# Shaping a minibinder for a Hyphomonas peptidase

The target is a D-alanyl-D-alanine carboxypeptidase/D-alanyl-D-alanine-endopeptidase from an unclassified Hyphomonas, possibly just one domain of it. The site comprises a strand, the loop that follows it and the helices on either side.

Target sequence: MTPGSIVRFLTWTASQPWGEAFRATLPVGGRTGSLARRFRGTPLEGRLFAKTGTVQGVNALSGFMLAASGETLVFSVIANDRPSEAASVVPVMDKLLLDIAAAN

Starting 69-residue minibinder: LPDGVRGIEIEAADPDPDGRTVRVTLRVLLAAKDPDRPEFDRWSTIRIVVRRLEPSPRPPRVRVVRALQ

Folding the sequences together gives this model.
């Protein structure tokens, strides 16, 4: 799946009568699940609802976040993240989302 | 600034024709964990798609350079 197709799927779920229930099942930034330790102490704590993915050296986070304006943004971010002697890309992915939320 | 980032290059930043979606591709230079081994610095590609959920004629703003330098 591509980031664009994931965003299209998530947008479709938001249009459904069960869409809020679906979003409520997702990990919450800084609060629950695989995101419990990510986004803590940031503006996205409690305001990002997303699922992680890791396959074949790819790290992904896709879901919904509340922008500074109060608008909901649908997003998918995917990065190459193979084990290496370099720093993890995950903090960069998180910072990118924080900046996007702050700018909108 | 994220720890462990030495540089960021934007390769593409394209709004979609729908006026509500932006696609961004960027490369980030991740620093080697051992500061004495800079040959282990590594480029990684990040792709992101962001869309406004509410009806809007404007795509989301993405300001990569300021946030990731």
């Amino acid at each position: 799946m591509t980031p664009g197709s994931i965003v299209r799927f998530l947008t479709w779920t938001a249009s459904q009568p069960w869409g809020e229930a679906f979003r409520a099942t997702l990990p919450v930034g800084g609060r629950t699940g695989s995101l419990a330790r990510r986004f803590r102490g940031t503006p996205l704590e409690g305001r990002l609802f997303a699922k992680t993915g890791t396959v074949q050296g790819v790290n992904a986070l896709s879901g919904f976040m509340l922008a500074a304006s109060g608008e909901t943004l649908v997003f998918s971010v995917i990065a190459n993240d193979r084990p290496s002697e370099a720093a993890s890309v995950v903090p960069v992915m998180d910072k990118l989302l924080l900046d996007i939320a702050a700018a909108n | 600034l994220p720890d462990g980032v030495r540089g960021i290059e934007i390769e593409a930043a394209d709004p979609d024709p729908d006026g509500r979606t932006v696609r961004v591709t960027l490369r980030v230079l991740l620093a080697a964990k051992d500061p004495d081994r800079p040959e282990f610095d590594r480029w990684s590609t990040i792709r992101i798609v962001v869309r406004r959920l509410e009806p809007s004629p404007r795509p989301p703003r993405v300001r990569v350079v300021r946030a990731l330098q």

All structures and outcomes here come from computation, and none has been checked by experiment. Each step makes substitutions in the reference, the best binder so far.

## Step 1

Q: Is the L26F/F40H/R51H/R52Q variant predicted to bind worse?

A: No, better, and it becomes the reference. On the binder's third strand, H51 gives up arginine's hydrogen bond to target T11 but adds packing on target V74. Q52 trades a salt bridge to target E71 and a hydrogen bond to N104 for contact with L73. Binder F26 and H40 keep their predecessors' partners, target L96 and E85. Closer packing may outweigh the lost polar bonds, though no single substitution can be credited.

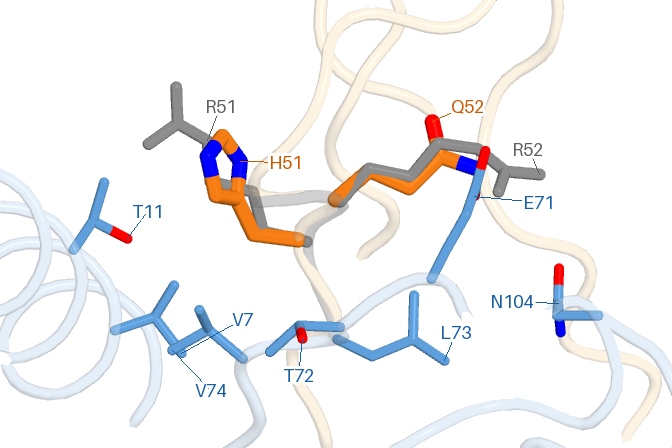
R51H and R52Q, old side chains gray and new ones orange, with target V7, T11, E71, L73 and V74 in blue. Dashes in these pictures mark polar contacts in a single prediction; the description keeps to bonds found in a majority of the models.

## Step 2

Q: P60A/R61E: good idea or bad idea for binding?

A: Neither, really. Predicted binding holds steady, and the reference stays. Both binder loop positions lose touch with target N104, while target I100 exchanges binder V50 and V62 for V64. The loop's hold on N104 seems dispensable, or other contacts compensate.

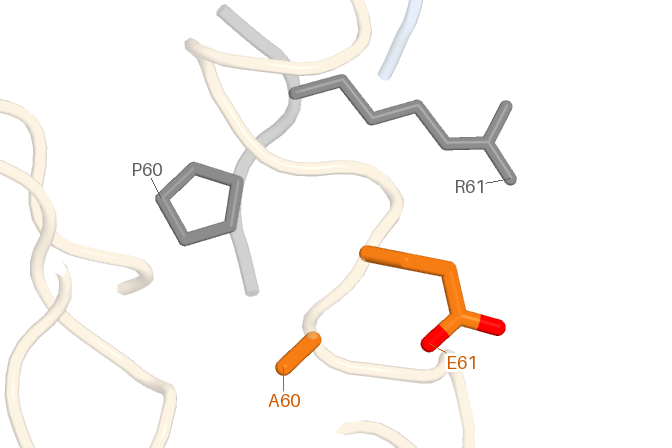
R61E and P60A, with the old binder laid onto the new pose and no target residue near enough to draw.

## Step 3

Q: Is K33P/H40D/V49T/H51R likely to gain or lose affinity?

A: It is likely to lose affinity. Binder P33 drops lysine's hydrogen bonds to the backbone of target S84 and E85; proline has neither an amide hydrogen nor a charged tip to donate. Binder D40 leaves target E85, perhaps repelled. On the strand, T49 loses target G4 and R51 loses target V74.

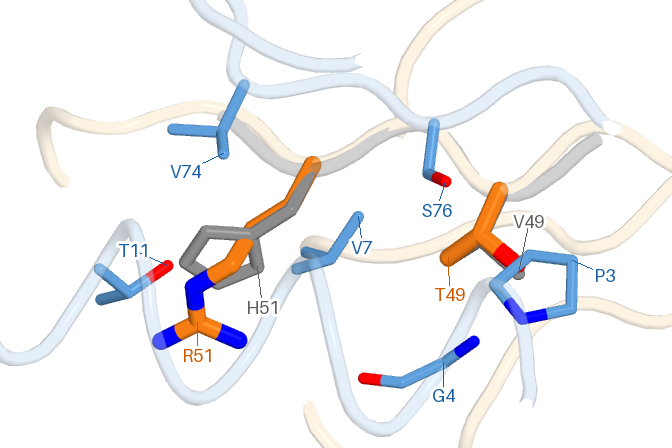
V49T and H51R with target P3, G4, V7, T11 and V74.

## Step 4

Q: Is A31P/R61Y expected to bind worse?

A: Yes, the prediction is worse. Binder loop residue P31 retains its backbone bond to target A87 and adds packing there. Binder Y61 loses target N104, and V62 leaves target I100. Step 2 tolerated those same losses, so the contacts do not explain this decline.

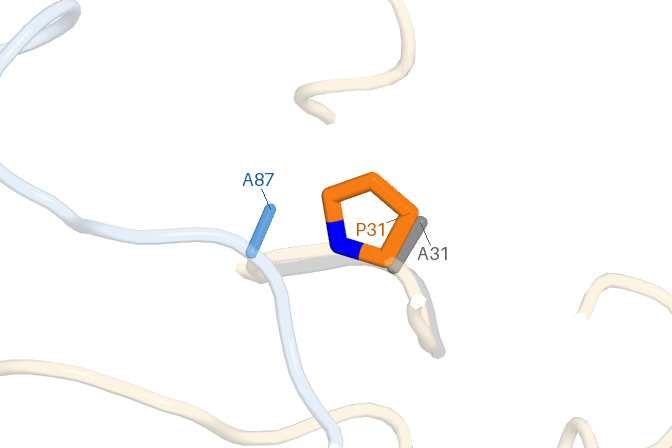
A31P beside target A87.

## Step 5

Q: Would A32Y/R42D/R61W/L68R be a good or bad idea?

A: A bad one, as predicted binding drops sharply. Binder D42 forms a salt bridge with target R82, and Y32 settles against target E85. However, binder K33 loses target S84 and A86, and H40 loses E85. W61 and R68 make no lasting contact. The new charge pair may not repay a loosened grip on the target's loop.

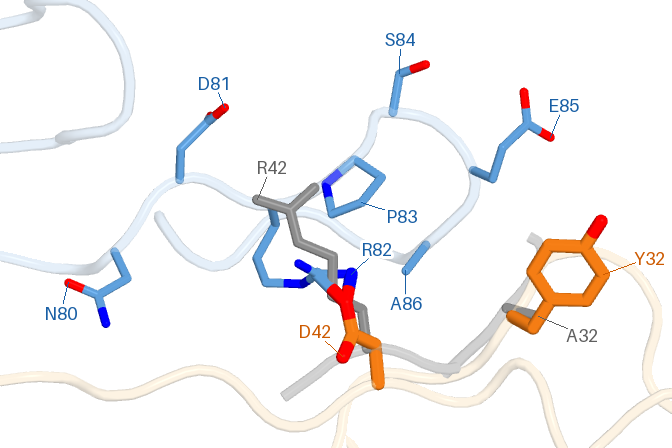
R42D and A32Y with target R82, S84, E85 and A86.

## Step 6

Q: Should R42Y/R61Y/R66F gain or lose affinity?

A: A loss is predicted. Binder position 42 shifts from target S84 to E85 and A86, and F66, on the binder's helix, reaches target L96. Meanwhile binder H40 loses E85, I48 loses L96 and L30 loses target S88, and Y61 only grazes target N104. The new rings may displace contacts more than add them.

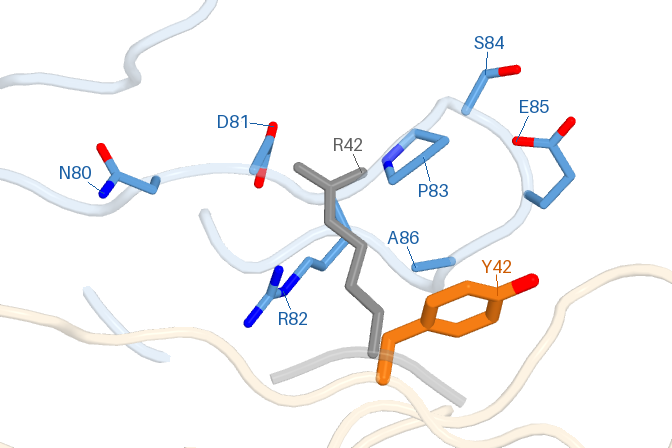
R42Y with target S84, E85 and A86.

## Step 7

Q: Is A32P/K33R/H40Y/S44R going to bind worse in the model?

A: Yes, modelled binding is worse. Binder R33 moves its hydrogen bond from the backbone of target S84 to that of A86, while P32 and Y40 change little. Binder R44 gives up serine's bond to target N80 and gains a salt bridge with D81, but sits near the like-charged R82. Binder L30 slips from target A87 and S88 to A86. Charge repulsion or this shift could be responsible.

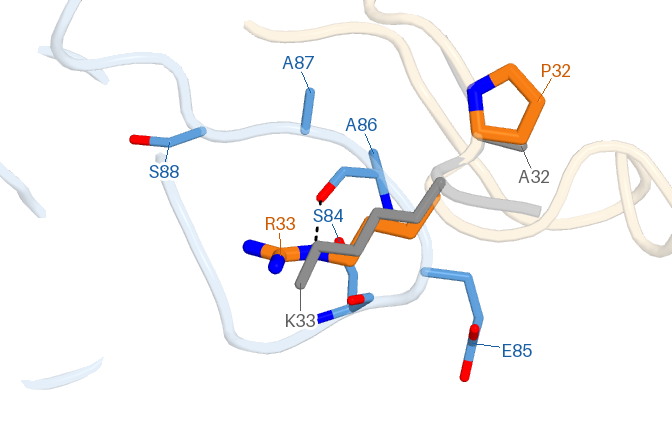
K33R and A32P along target S84 to S88.

## Step 8

Q: How about I8V/E11L/R47E, good idea or bad?

A: Good idea. Predicted affinity rises, and this variant becomes the reference. Binder positions 8 and 11, on the first strand, have no lasting target contact before or after. Binder E47, like the arginine, rests against target P3 and pairs with the backbone of I78. The contacts leave the gain unexplained; overall charge or the binder's own fold might matter.

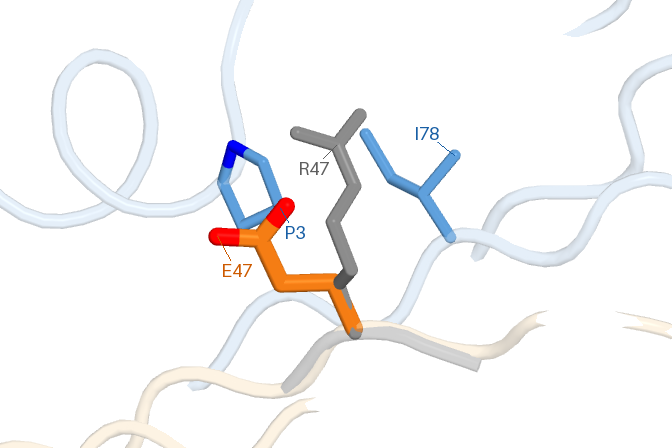
R47E with target P3 and I78.

## Step 9

Q: Which way is affinity likely to move with R42K/T45V/E47A/V62L?

A: Probably down. Binder K42 gains a hydrogen bond to the backbone of target R82, and V45 keeps its pairing with target N80. But the short A47 no longer reaches target P3, and L62 leaves target I100. Binder A67 and L68 also lose target L96 and V92, suggesting that reduced nonpolar packing is the cost.

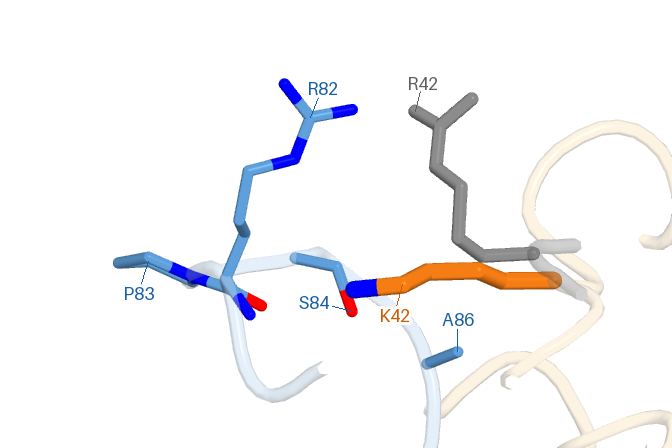
R42K with target R82, S84 and A86.

## Step 10

Q: Is A32G/E47Y/L53Y predicted to bind worse?

A: Yes, worse in the prediction. Binder Y47 preserves the glutamate's contacts. Just past the strand, Y53 gains a hydrogen bond to the backbone of target A14 but loses leucine's packing on T72 and V74. Binder K33 loses its bonds to target S84 and E85, possibly because the neighbouring glycine makes its loop more flexible.

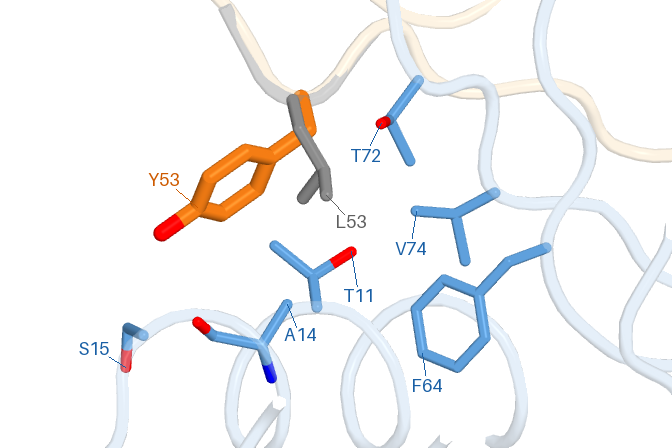
L53Y with target T11, A14, T72 and V74.

## Step 11

Q: P2L/P60V: a good or bad idea for binding?

A: Good idea, with higher predicted affinity, so it becomes the reference. Near the binder's N-terminus, proline touched only target K95, whereas L2 also covers P91 and V92, a nonpolar patch that should suit leucine. Binder V60, like its predecessor, merely brushes target N104. Binder I46, Q52 and R61 pick up target V92, E71 and A103, respectively. L2 is the more obvious contributor, but it is not tested alone.

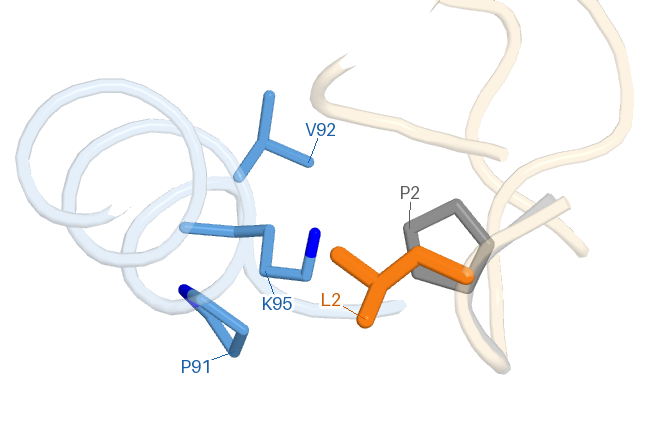
P2L with target P91, V92 and K95.

## Step 12

Q: Is V50Y/V62W/Q69R likely to gain affinity or lose it?

A: It is likely to lose a great deal. Binder Y50 keeps target I100 but swaps L73 for F75, and W62 loses I100 entirely. Binder H51 leaves target V74, A67 loses its backbone bond to target K95, and R69 remains peripheral. The large rings probably do not fit where valines sat.

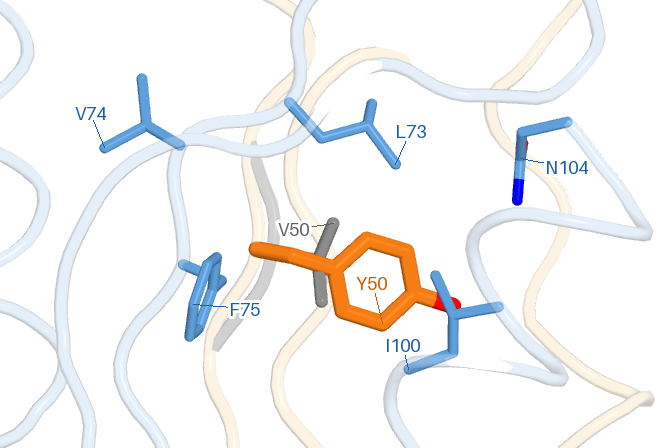
V50Y with target L73, F75 and I100.

## Step 13

Q: Is K33Y/I48L/A67S/L68E expected to bind worse?

A: Yes, far worse by prediction. On the binder's helix, A67 and L68 together covered target V92, K95, L96 and D99; S67 and E68 make no lasting contact. Binder L48 trades target V77 for I100, and Y33 moves its hydrogen bond from target S84 to A86. Polar residues facing a largely nonpolar helix surface are a plausible cause.

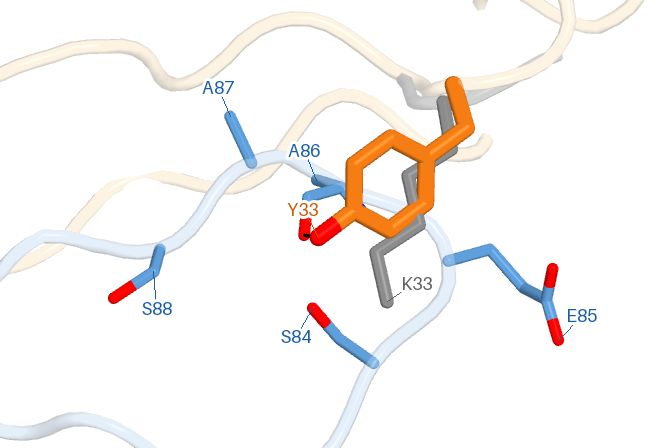
K33Y along target S84 to S88.

## Step 14

Q: Is A32R/V49N/R58L/P59L a good idea or a bad one?

A: Bad idea; computed binding falls steeply. Binder N49 keeps target P3 and its backbone pairing with S76 but loses G4 and V7. As with threonine in step 3, a polar group seems ill suited here. Binder L58 loses arginine's hydrogen bond to target N104, L59 makes no lasting contact, and R32 barely reaches the target's loop.

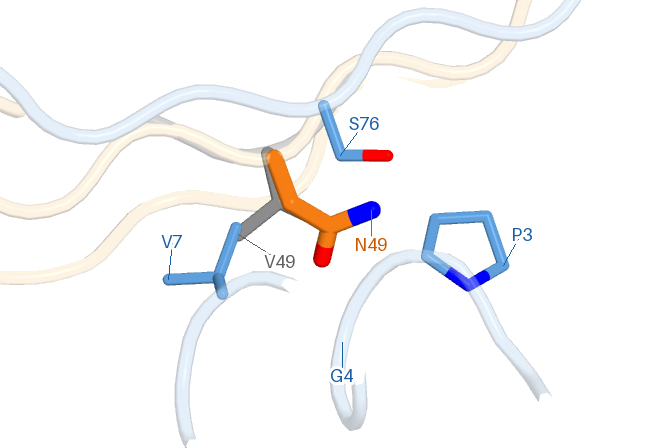
V49N with target P3, G4, V7 and S76.

## Step 15

Q: Should we expect H51R/Q52P/V60F to gain or lose affinity?

A: Expect a large loss. Binder R51 keeps target V7 but loses packing on T11 and V74. P52 gives up glutamine's packing on target E71 and L73, and proline may distort the strand. Binder F60 reaches L73 and N104 on the target, but A67 and L68 lose target L96 and K95.

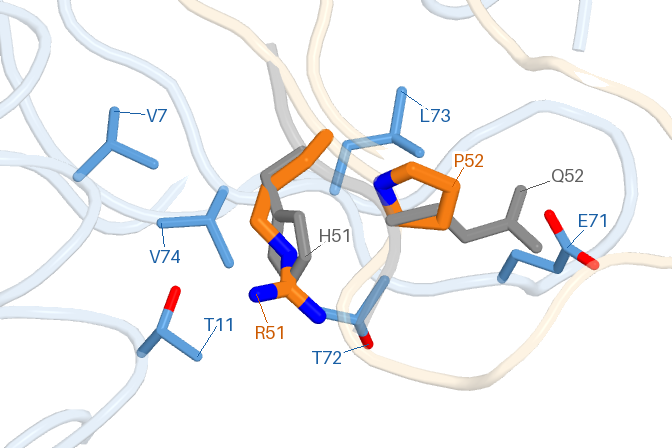
H51R and Q52P with target V7, T11, E71, L73 and V74.

## Step 16

Q: Is V50L/R61Y/A67V/Q69M modelled to bind worse?

A: Yes, modelled binding is much worse. Binder L50, like tyrosine earlier, shifts from target L73 to F75. V67 keeps target D99 and gains I100 but loses K95 and L96, while binder L68 loses target V92 and K95. Y61 drops its bonds to target A103 and N104, and M69 has no steady partner. Extra bulk at 50 and 67 may unseat the binder's helix.

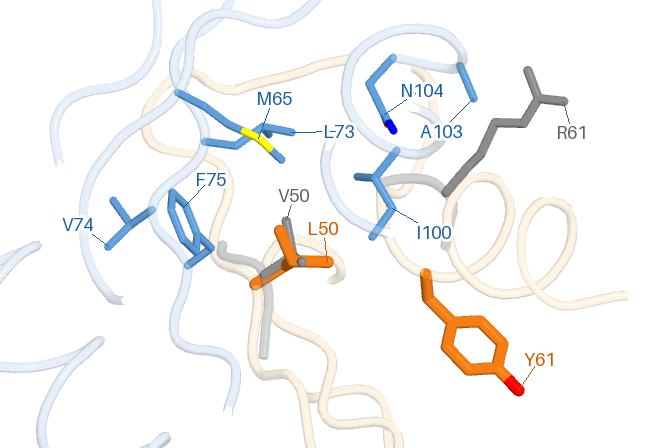
V50L and R61Y with target L73, F75, I100, A103 and N104.

## What the predictions favor

The best design is that of step 11, carrying L26F/F40H/R51H/R52Q, I8V/E11L/R47E and P2L/P60V. It is predicted to bind far better than the start, with a confidently modelled interface.

Final sequence: LLDGVRGVEILAADPDPDGRTVRVTFRVLLAAKDPDRPEHDRWSTIEIVVHQLEPSPRPVRVRVVRALQ

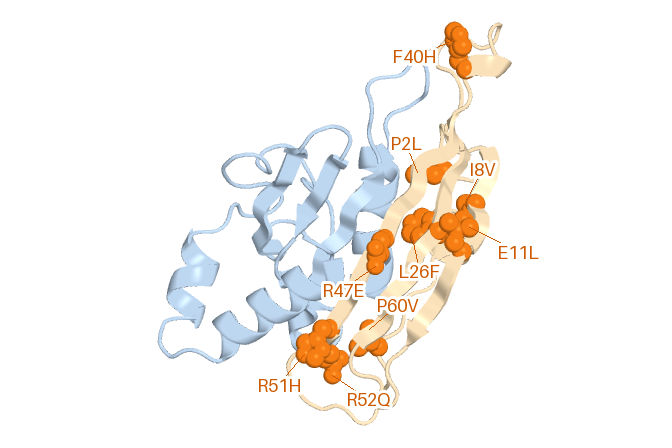
The final complex, target pale blue and binder pale orange, with side chains that differ from the start as orange spheres.

The predictions favor a binder strand, positions 45 to 53, whose backbone pairs with target T72 to N80. Along it, they favor compact nonpolar side chains: binder I46 and I48 toward target V92 and L96, V49 against P3, G4 and V7, and V50 against L73 and I100. Binder H51 and L53 cover target T11 and V74.

The target's helix from P91 to I100 appears to want nonpolar cover from binder L2, F26, V28, V62, a small A67 and L68. Its loop from S84 to A87 suits binder L30, backbone bonds from A31, and a hydrogen-bonding lysine at 33.

Since substitutions come in groups, the cautions are inferences. The predictions disfavor added bulk at binder positions 50, 62 and 67, polar residues at 49, 67 and 68, proline at 33 or 52, and new salt bridges that come at the expense of existing packing.